Tuning a minibinder against a Mesorhizobium 3-keto-5-aminohexanoate cleavage enzyme

An arginine near the start of the target chain stands out at this site, with both acidic and basic binder side chains around it. The target is 3-keto-5-aminohexanoate cleavage enzyme from Mesorhizobium, possibly just one domain of it. All structures here are models, and their binding effects are computed, not measured.

Target sequence: MLRILIEISEQELDEAFAVSDGIAAVLDRAGMRRAILLHGSDATVWPFVHRAAERHWSTRVGLEDGKALPDGTTASGNAALTAAAVAIFRAGR

Starting binder, 88 residues: SDPDELVVQPPGAPYIRFTFSSREDREAVLRTVGEELESPVADEPPARPRGFDAARLRRLIRGENYRVTVRPDPDDPNTVRLRVSRKR

A model of the two together, with the target as the first chain:
């Protein structure tokens, strides 16, 4: 299965969303929407999880990308990060 | 391949991929996420975009406002990494 892991360099959210939405639109026009995996880092971790849930894209979280939970507290480990990401996806149904 | 990864597809949503630092963390999450979802990891949809071509992608976006680096993932032949930034 082909996957396109998108890493956005921008850390300012307005800029990061403009770039991520823009490149995703190009991929969508090319028929590659199902392959999109939007991957955040530092400031974009949770905003990109929310965007992926809203847009029905895949996403990825891990301690290497950032240790903070959505409420700003430090995650105890990858399990807490993953549970938070799944909860966001479930709520977006 | 990597025990540090879980793929989950909540009902009506695309796949979500998670990375773990250890197998113990992965197992702990599976107990929590699987019970909460009642739908453990599922296979991805059968439709896949075969024929992905880095040159094709660069051509599609070269007139756009983006600088894109396309690289194969050294650990997964089915993953292509796109590093994207706005053109200057």
């Amino acid at each position: 299965m082909l996957r396109i892991l998108i890493e956005i360099s921008e850390q300012e959210l307005d800029e990061a969303f403009a770039v991520s939405d823009g490149i995703a639109a190009v991929l969508d026009r090319a028929g590659m929407r199902r392959a999109i995996l939007l991957h955040g880092s530092d400031a974009t971790v949770w905003p990109f999880v929310h965007r992926a849930a809203e847009r029905h894209w895949s996403t990825r979280v891990g301690l290497e990308d950032g240790k903070a939970l959505p409420d700003g507290t430090t995650a105890s480990g990858n399990a807490a990060l993953t549970a938070a990401a799944v909860a966001i996806f479930r709520a977006g149904r | 391949s990597d025990p540090d990864e879980l793929v989950v597809q909540p009902p009506g949503a695309p796949y979500i991929r998670f990375t773990f630092s250890s197998r113990e963390d992965r197992e702990a999450v599976l107990r929590t996420v699987g019970e909460e979802l009642e739908s453990p990891v599922a296979d991805e949809p059968p439709a896949r975009p075969r024929g992905f071509d880095a040159a094709r992608l660069r051509r599609l976006i070269r007139g756009e406002n983006y600088r894109v680096t396309v690289r194969p993932d050294p650990d997964d032949p089915n993953t292509v990494r796109l590093r994207v930034s706005r053109k200057r």

That arginine is target R3. At the outset, binder strand 4 pairs with the target strand running from R3, and binder strand 2 pairs with target T59 and V61. Binder helices 1 and 2 rest against the target's helices. Each design below makes substitutions in the current lead, initially the starting binder.

1. E5Q neutralizes a strand 1 glutamate that has no lasting contact with the target. Can it be regarded as beneficial? Yes, it is predicted to benefit binding, and it becomes the current lead. Q5 makes no steady contact either, but binder V8 now packs against target V86, binder R81 meets target L5, and binder R83 forms a salt bridge with target E7. The effect is presumably indirect.

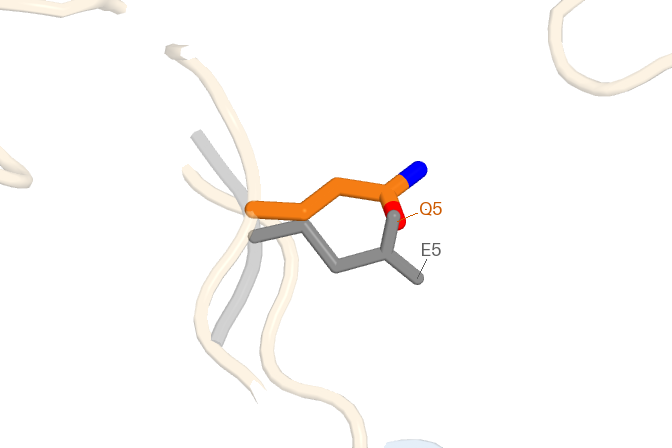
E5Q is shown with the old side chain gray and the new one orange; target residues, blue in these close-ups, are too distant to appear. Dashes in these pictures mark polar contacts in a single prediction; the description keeps to bonds found in a majority of the models.

2. In V8I/E64Q/L82I, the old V8 touches target V86, E64 in helix 2 rests on target V26 and pairs with target R29, and L82 in strand 4 packs against target I4 and I6 while bonding to the target's backbone. Is the predicted effect on affinity positive, negative, or null? Strongly negative, with no reliable placement of the binder. Losing the charge or reshaping the hydrophobic side chains could each be responsible.

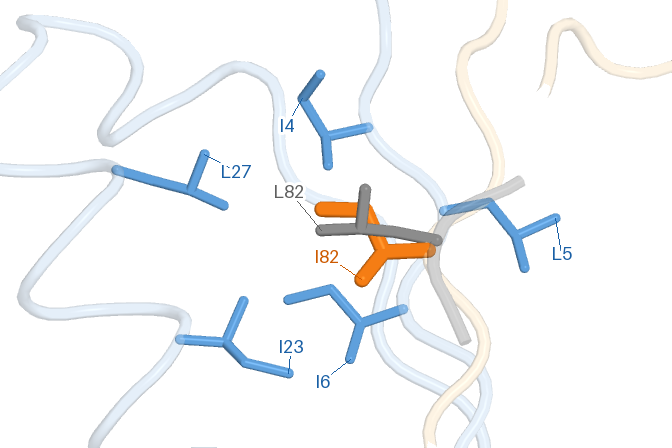
L82I is shown with target I4, L5, I6, I23 and L27.

3. R48M/V84P replaces a loop arginine grazing target L2 and a strand 4 valine that bonds to the backbone of target E7 and S9 and packs against target I8, V19 and I23. What verdict describes the predicted binding consequence? Decline. The drop is large, and no convincing complex emerges. Proline lacks the amide hydrogen used in strand pairing, making V84P the likelier culprit.

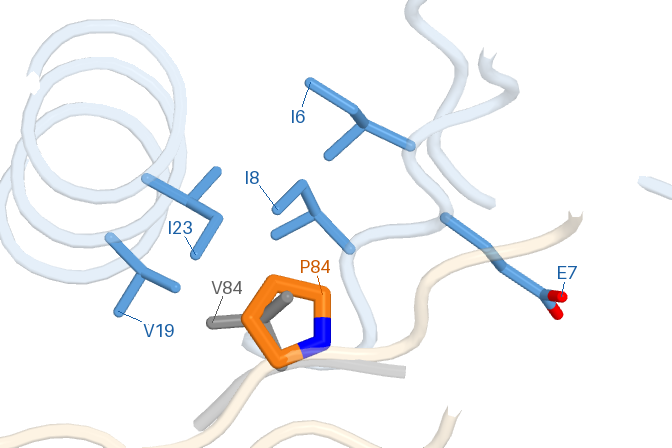
V84P is shown with target I6, E7, I8, V19 and I23.

4. T19V/R48L/E64Q alters strand 2's T19, which touches target R60 and bonds to the backbone of target V61 and L63, along with R48 near target L2 and E64 beside target V26 and R29. Would you expect this to help? No, it is predicted to hinder engagement. V19 of the binder loses the strand bonds, L48 only brushes target M1 and L2, and Q64 loses its contacts. Weaker pairing and the missing salt bridge plausibly share the blame.

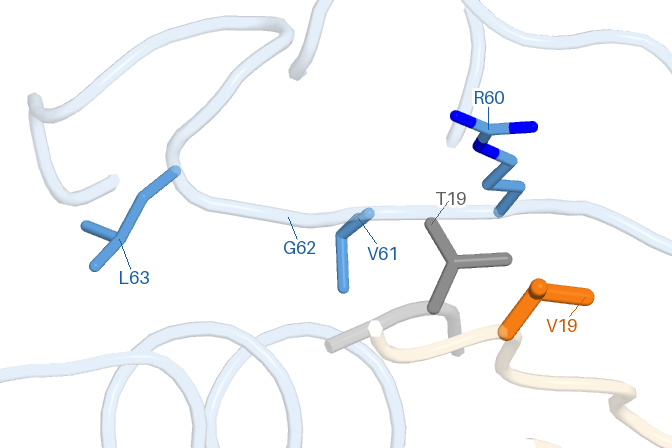
T19V is shown with target R60, V61, G62 and L63.

5. E36L changes a helix 1 glutamate that makes a backbone hydrogen bond with target R90. If we introduce it, should the binder improve? No, expect a steep decline, as the model finds no dependable pose. A backbone bond need not depend on the side chain, so that contact alone does not explain the result.

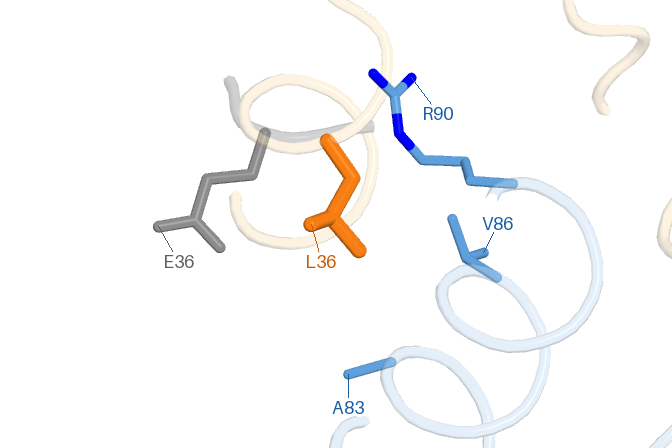
E36L is shown with target A83, V86 and R90.

6. P10V/R17E replaces a loop proline resting on target R90 and a strand 2 arginine that bonds to the backbone of target T59 and V61 while lying against the like-charged target R3. Can the pair be regarded as beneficial? No, it is predicted to be highly detrimental, leaving the binding mode uncertain. Charge reversal looks attractive, but any gain may be outweighed by a looser loop or disturbed strand.

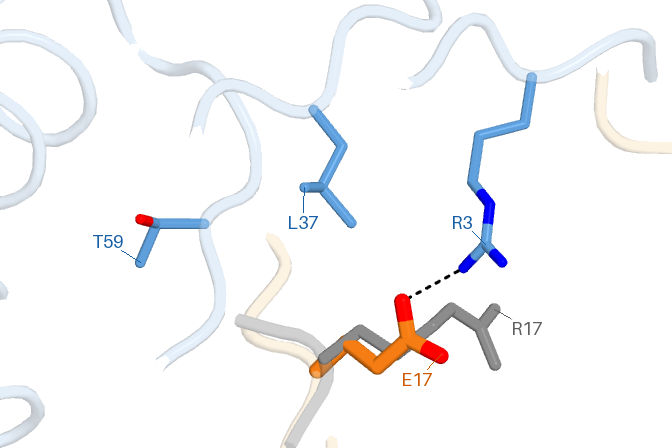
R17E is shown with target R3, L37 and T59.

7. Y66N swaps out a strand 3 tyrosine lying across target V19, G22 and I23. Is the computed effect on affinity positive, negative, or null? Sharply negative, with no trustworthy pose. Glycine leaves a hollow on a helix surface that an aromatic ring can cover, and small, polar asparagine probably cannot.

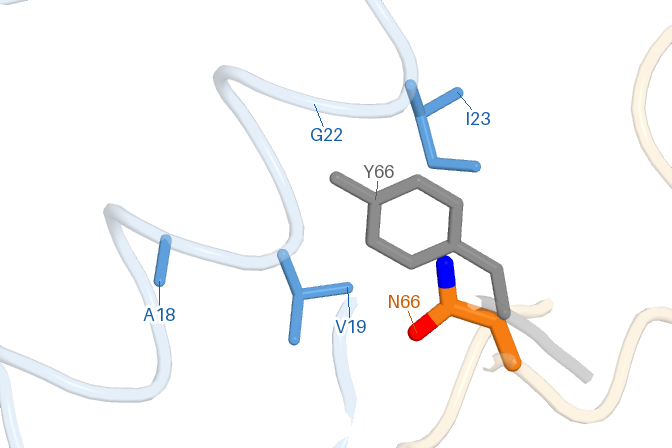
Y66N is shown with target A18, V19, G22 and I23.

8. E36H puts histidine in place of the glutamate with the backbone bond to target R90. What verdict sums up the predicted consequence? Decline. It is severe, and the binder cannot be placed with confidence. Histidine and leucine both remove a negative charge near that arginine, which may matter.

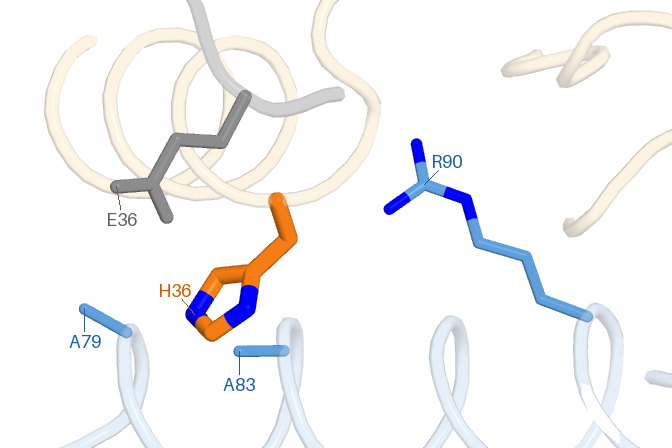
E36H, laid onto the earlier design's pose, is shown with target A79, A83 and R90.

9. R50A/N78G/V80A shrinks a loop arginine with no steady contact, a loop asparagine bonded to the backbone of target R3, and a strand 4 valine that touches target L2 and pairs with target R3 and L5. Would you expect this to help? Yes, it should help the modelled binding, and it becomes the current lead. A80 keeps the pairing, G78 only skims target L2 and R3, and A50 stays clear. Binder T79 gains packing on target L5, although binder R81 trades its salt bridge with target E7 for packing. Smaller side chains may let the strands settle together, but no single substitution can be credited.

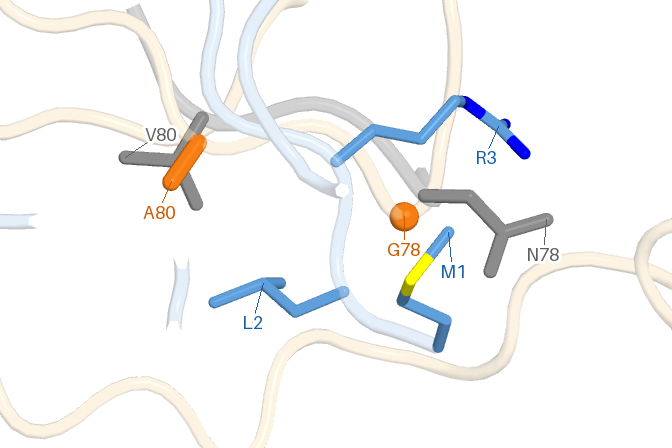
V80A and N78G are shown with target M1, L2 and R3.

10. V29M lengthens a helix 1 valine nestled against target N78, A79 and T82. If we introduce it, should we expect improvement? No, the prediction is a large decline, with no settled pose. The helices probably meet too closely to accommodate methionine.

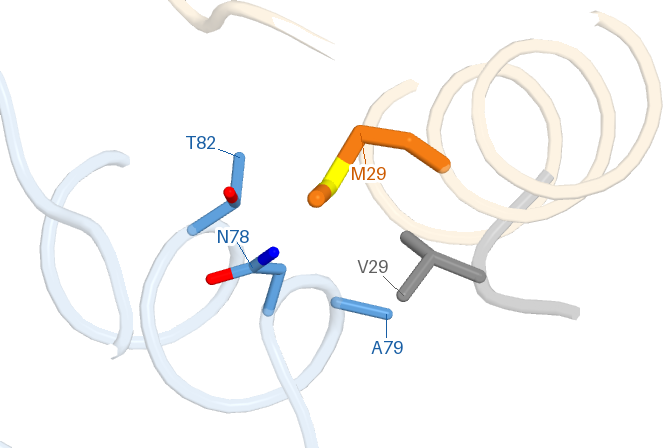
V29M is shown with target N78, A79 and T82.

11. R17H/R81L removes two strand arginines: R17 pairs with target T59 and V61 near target R3, and R81 lies against target L5 and E7. Can this be regarded as beneficial? No, it is very detrimental to predicted binding, and no credible complex forms. Arginine's long, flexible chain may suit these strands, though neither substitution is tested alone.

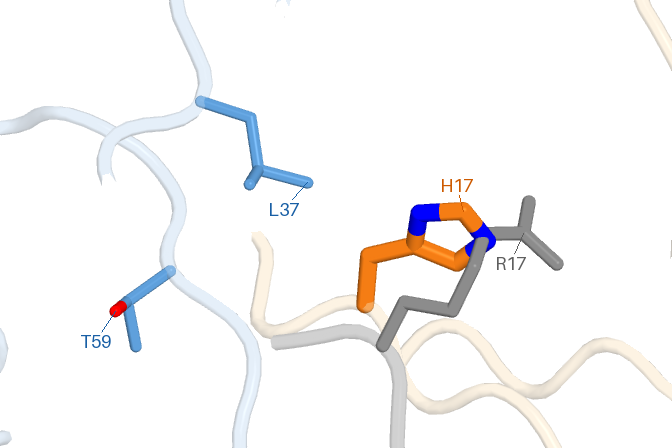
R17H is shown with target L37 and T59.

12. T19S/G51P trims the threonine that touches target R60 and pairs with target V61 and L63, and stiffens a loop glycine with no regular contact. Is the predicted effect on affinity positive, negative, or null? Positive, making this the current lead. S19 keeps the strand bonds, and P51 grazes target L2. Binder A47 and P49 now reach target R3, and binder E38 packs on target R90. Proline may organize the loop, though serine could also contribute.

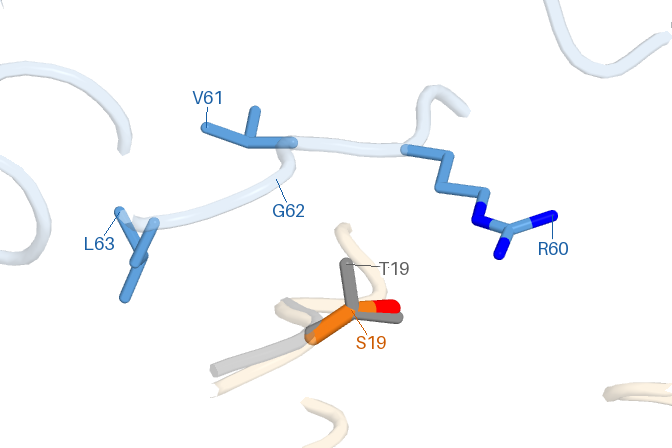
T19S is shown with target R60, V61, G62 and L63.

13. D4N/E36L/S39N changes two loop residues without steady contacts and E36, which now only brushes target R90. Which verdict describes the predicted consequence? Decline. L36 makes a backbone hydrogen bond with target R90, showing that this bond does not require glutamate, and neither asparagine engages. Binder A47 and P49 lose target R3, and binder V8 loses target V86, which may account for the drop.

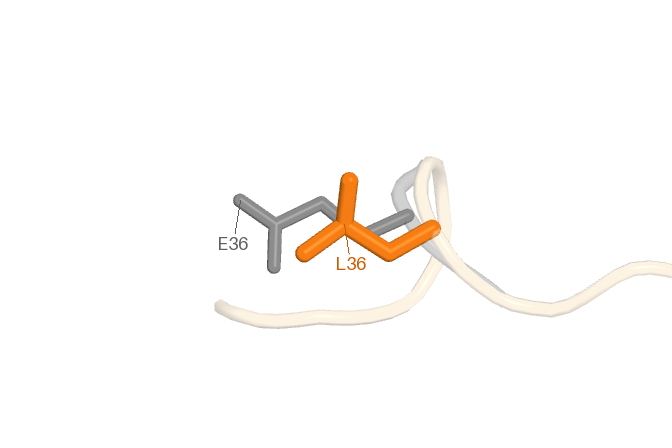
E36L is shown with no target residue close enough to draw.

14. V7P/P10M alters a strand 1 valine and a loop proline, neither in steady contact with the target. Would you expect it to help? No, it is predicted to hinder engagement greatly. The new residues make no lasting contact either, yet binder V8, P14 and F18 lose target V86, F89 and L63, respectively, while binder S19 finds new partners. Proline within a strand may distort the binder and shift its seating.

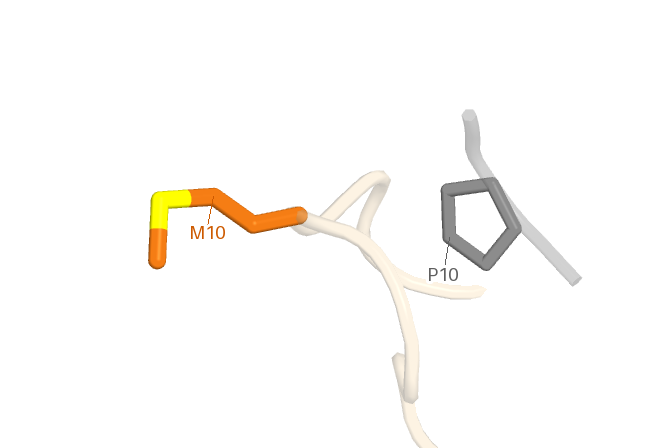
P10M is shown with the old binder laid onto the new pose and no target residue near enough to draw.

15. S21T/V84T changes a loop serine just touching target L63 and the valine that pairs with target E7 and S9 and packs on target V19 and I23. If we introduce it, should binding improve? No, expect a major decline, with no reliable model of the complex. Threonine matches valine's shape but would put a hydroxyl into a hydrophobic patch, a plausible though unisolated cause.

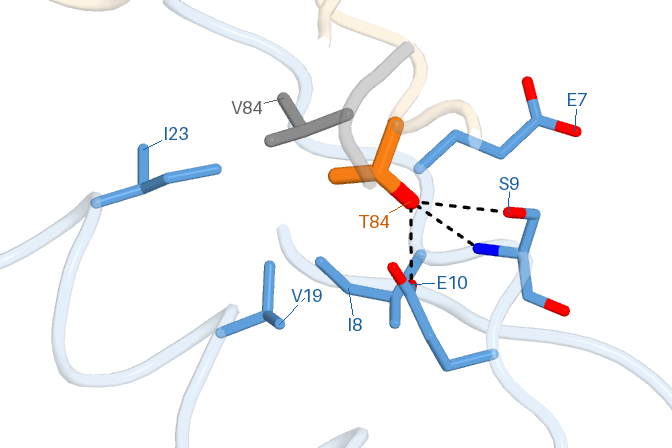
V84T is shown with target E7, I8, S9, E10, V19 and I23.

16. P11G/V33L/E36L replaces a loop proline with no steady contact, a helix 1 valine against target A79, and the glutamate grazing target R90. Can it be regarded as beneficial? No, it is computed to be strongly detrimental, and the pose is unresolved. Leucine may crowd the helix contact and glycine loosen the loop, while E36L is already suspect.

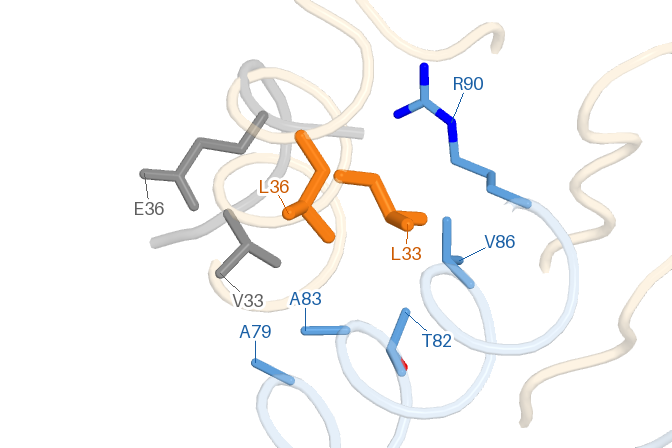
E36L and V33L are shown with target A79, T82, A83, V86 and R90.

17. F20I/E64R replaces a loop phenylalanine on target L63 and the glutamate that rests on target V26 and pairs with target R29. Is the predicted effect positive, negative, or null? Heavily negative, without a convincing placement. Arginine facing arginine would turn attraction into repulsion, and losing the ring may add to the cost.

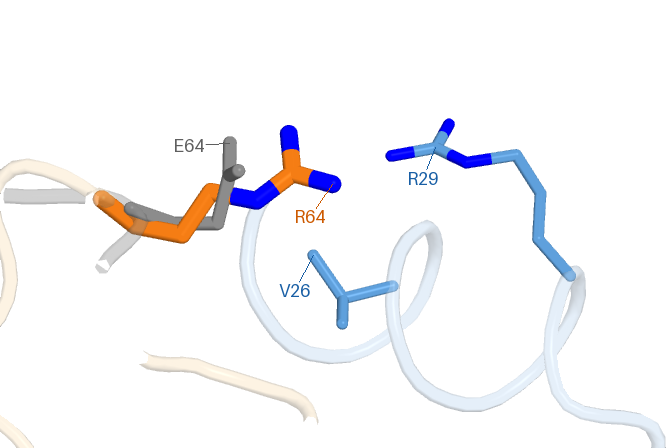
E64R is shown with target V26 and R29.

18. E36L is now made alone in the current lead, where E36 lightly touches target R90. What verdict captures the predicted consequence? Decline. It is again large, with no dependable pose. So light a contact explains little; the glutamate may supply longer-range attraction or support the binder's own structure.

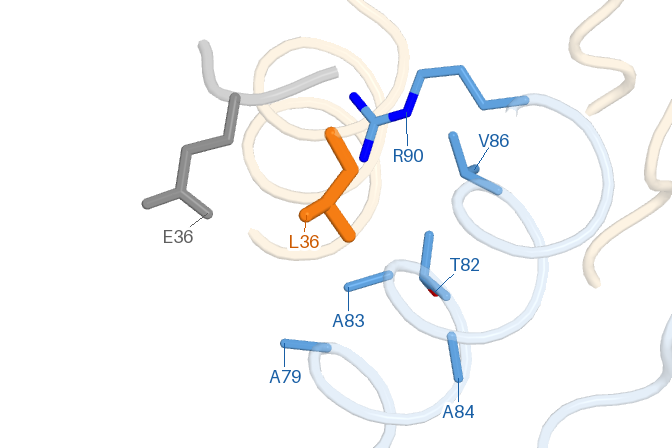
E36L, laid onto the earlier design's pose, is shown with target A79, T82, A83, A84, V86 and R90.

The best binder is design 12, which carries E5Q/T19S/R50A/G51P/N78G/V80A. It is predicted to bind far better than the start, with a confidently modelled interface.

Final binder: SDPDQLVVQPPGAPYIRFSFSSREDREAVLRTVGEELESPVADEPPARPAPFDAARLRRLIRGENYRVTVRPDPDDPGTARLRVSRKR

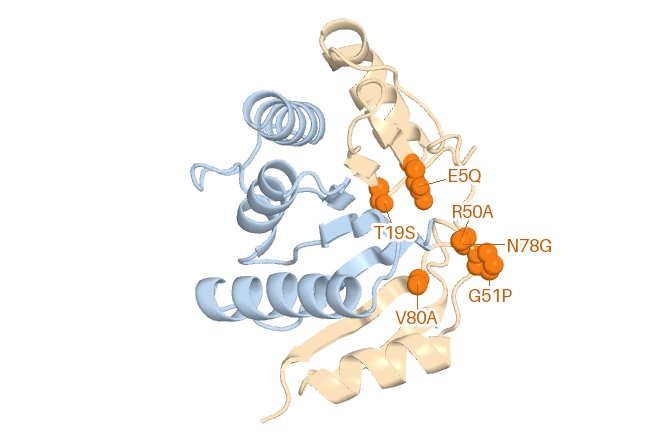
The final complex is shown with the target pale blue, the binder pale orange and side chains that differ from the start as orange spheres.

The predictions favor a binder that pairs with both exposed target strands, using positions 17 and 19 along target T59 to L63, and positions 80, 82 and 84 along target R3 to S9. Small side chains fit at binder 19 and 80, and a proline-stiffened loop near target R3 accompanies a gain, though these changes come in groups.

Hydrophobic packing carries much of the rest. The models favor binder Y66 over target V19 and I23, and compact V29 against target A79 and T82. They also retain binder V84 on target V19 and I23, and I16 and F18 on the helix bearing target V86. Acidic binder residues meet the target's arginines: E64 at R29, E38 at R90, D76 at R3, and D73 and D75 at R60.

The clearest things to avoid, on these predictions, are lengthening binder V29, making Y66 small and polar, and replacing E36 with leucine or histidine. Combined substitutions also argue, less directly, against proline within strands, a polar side chain at binder 84, and removing the negative charge at binder 64.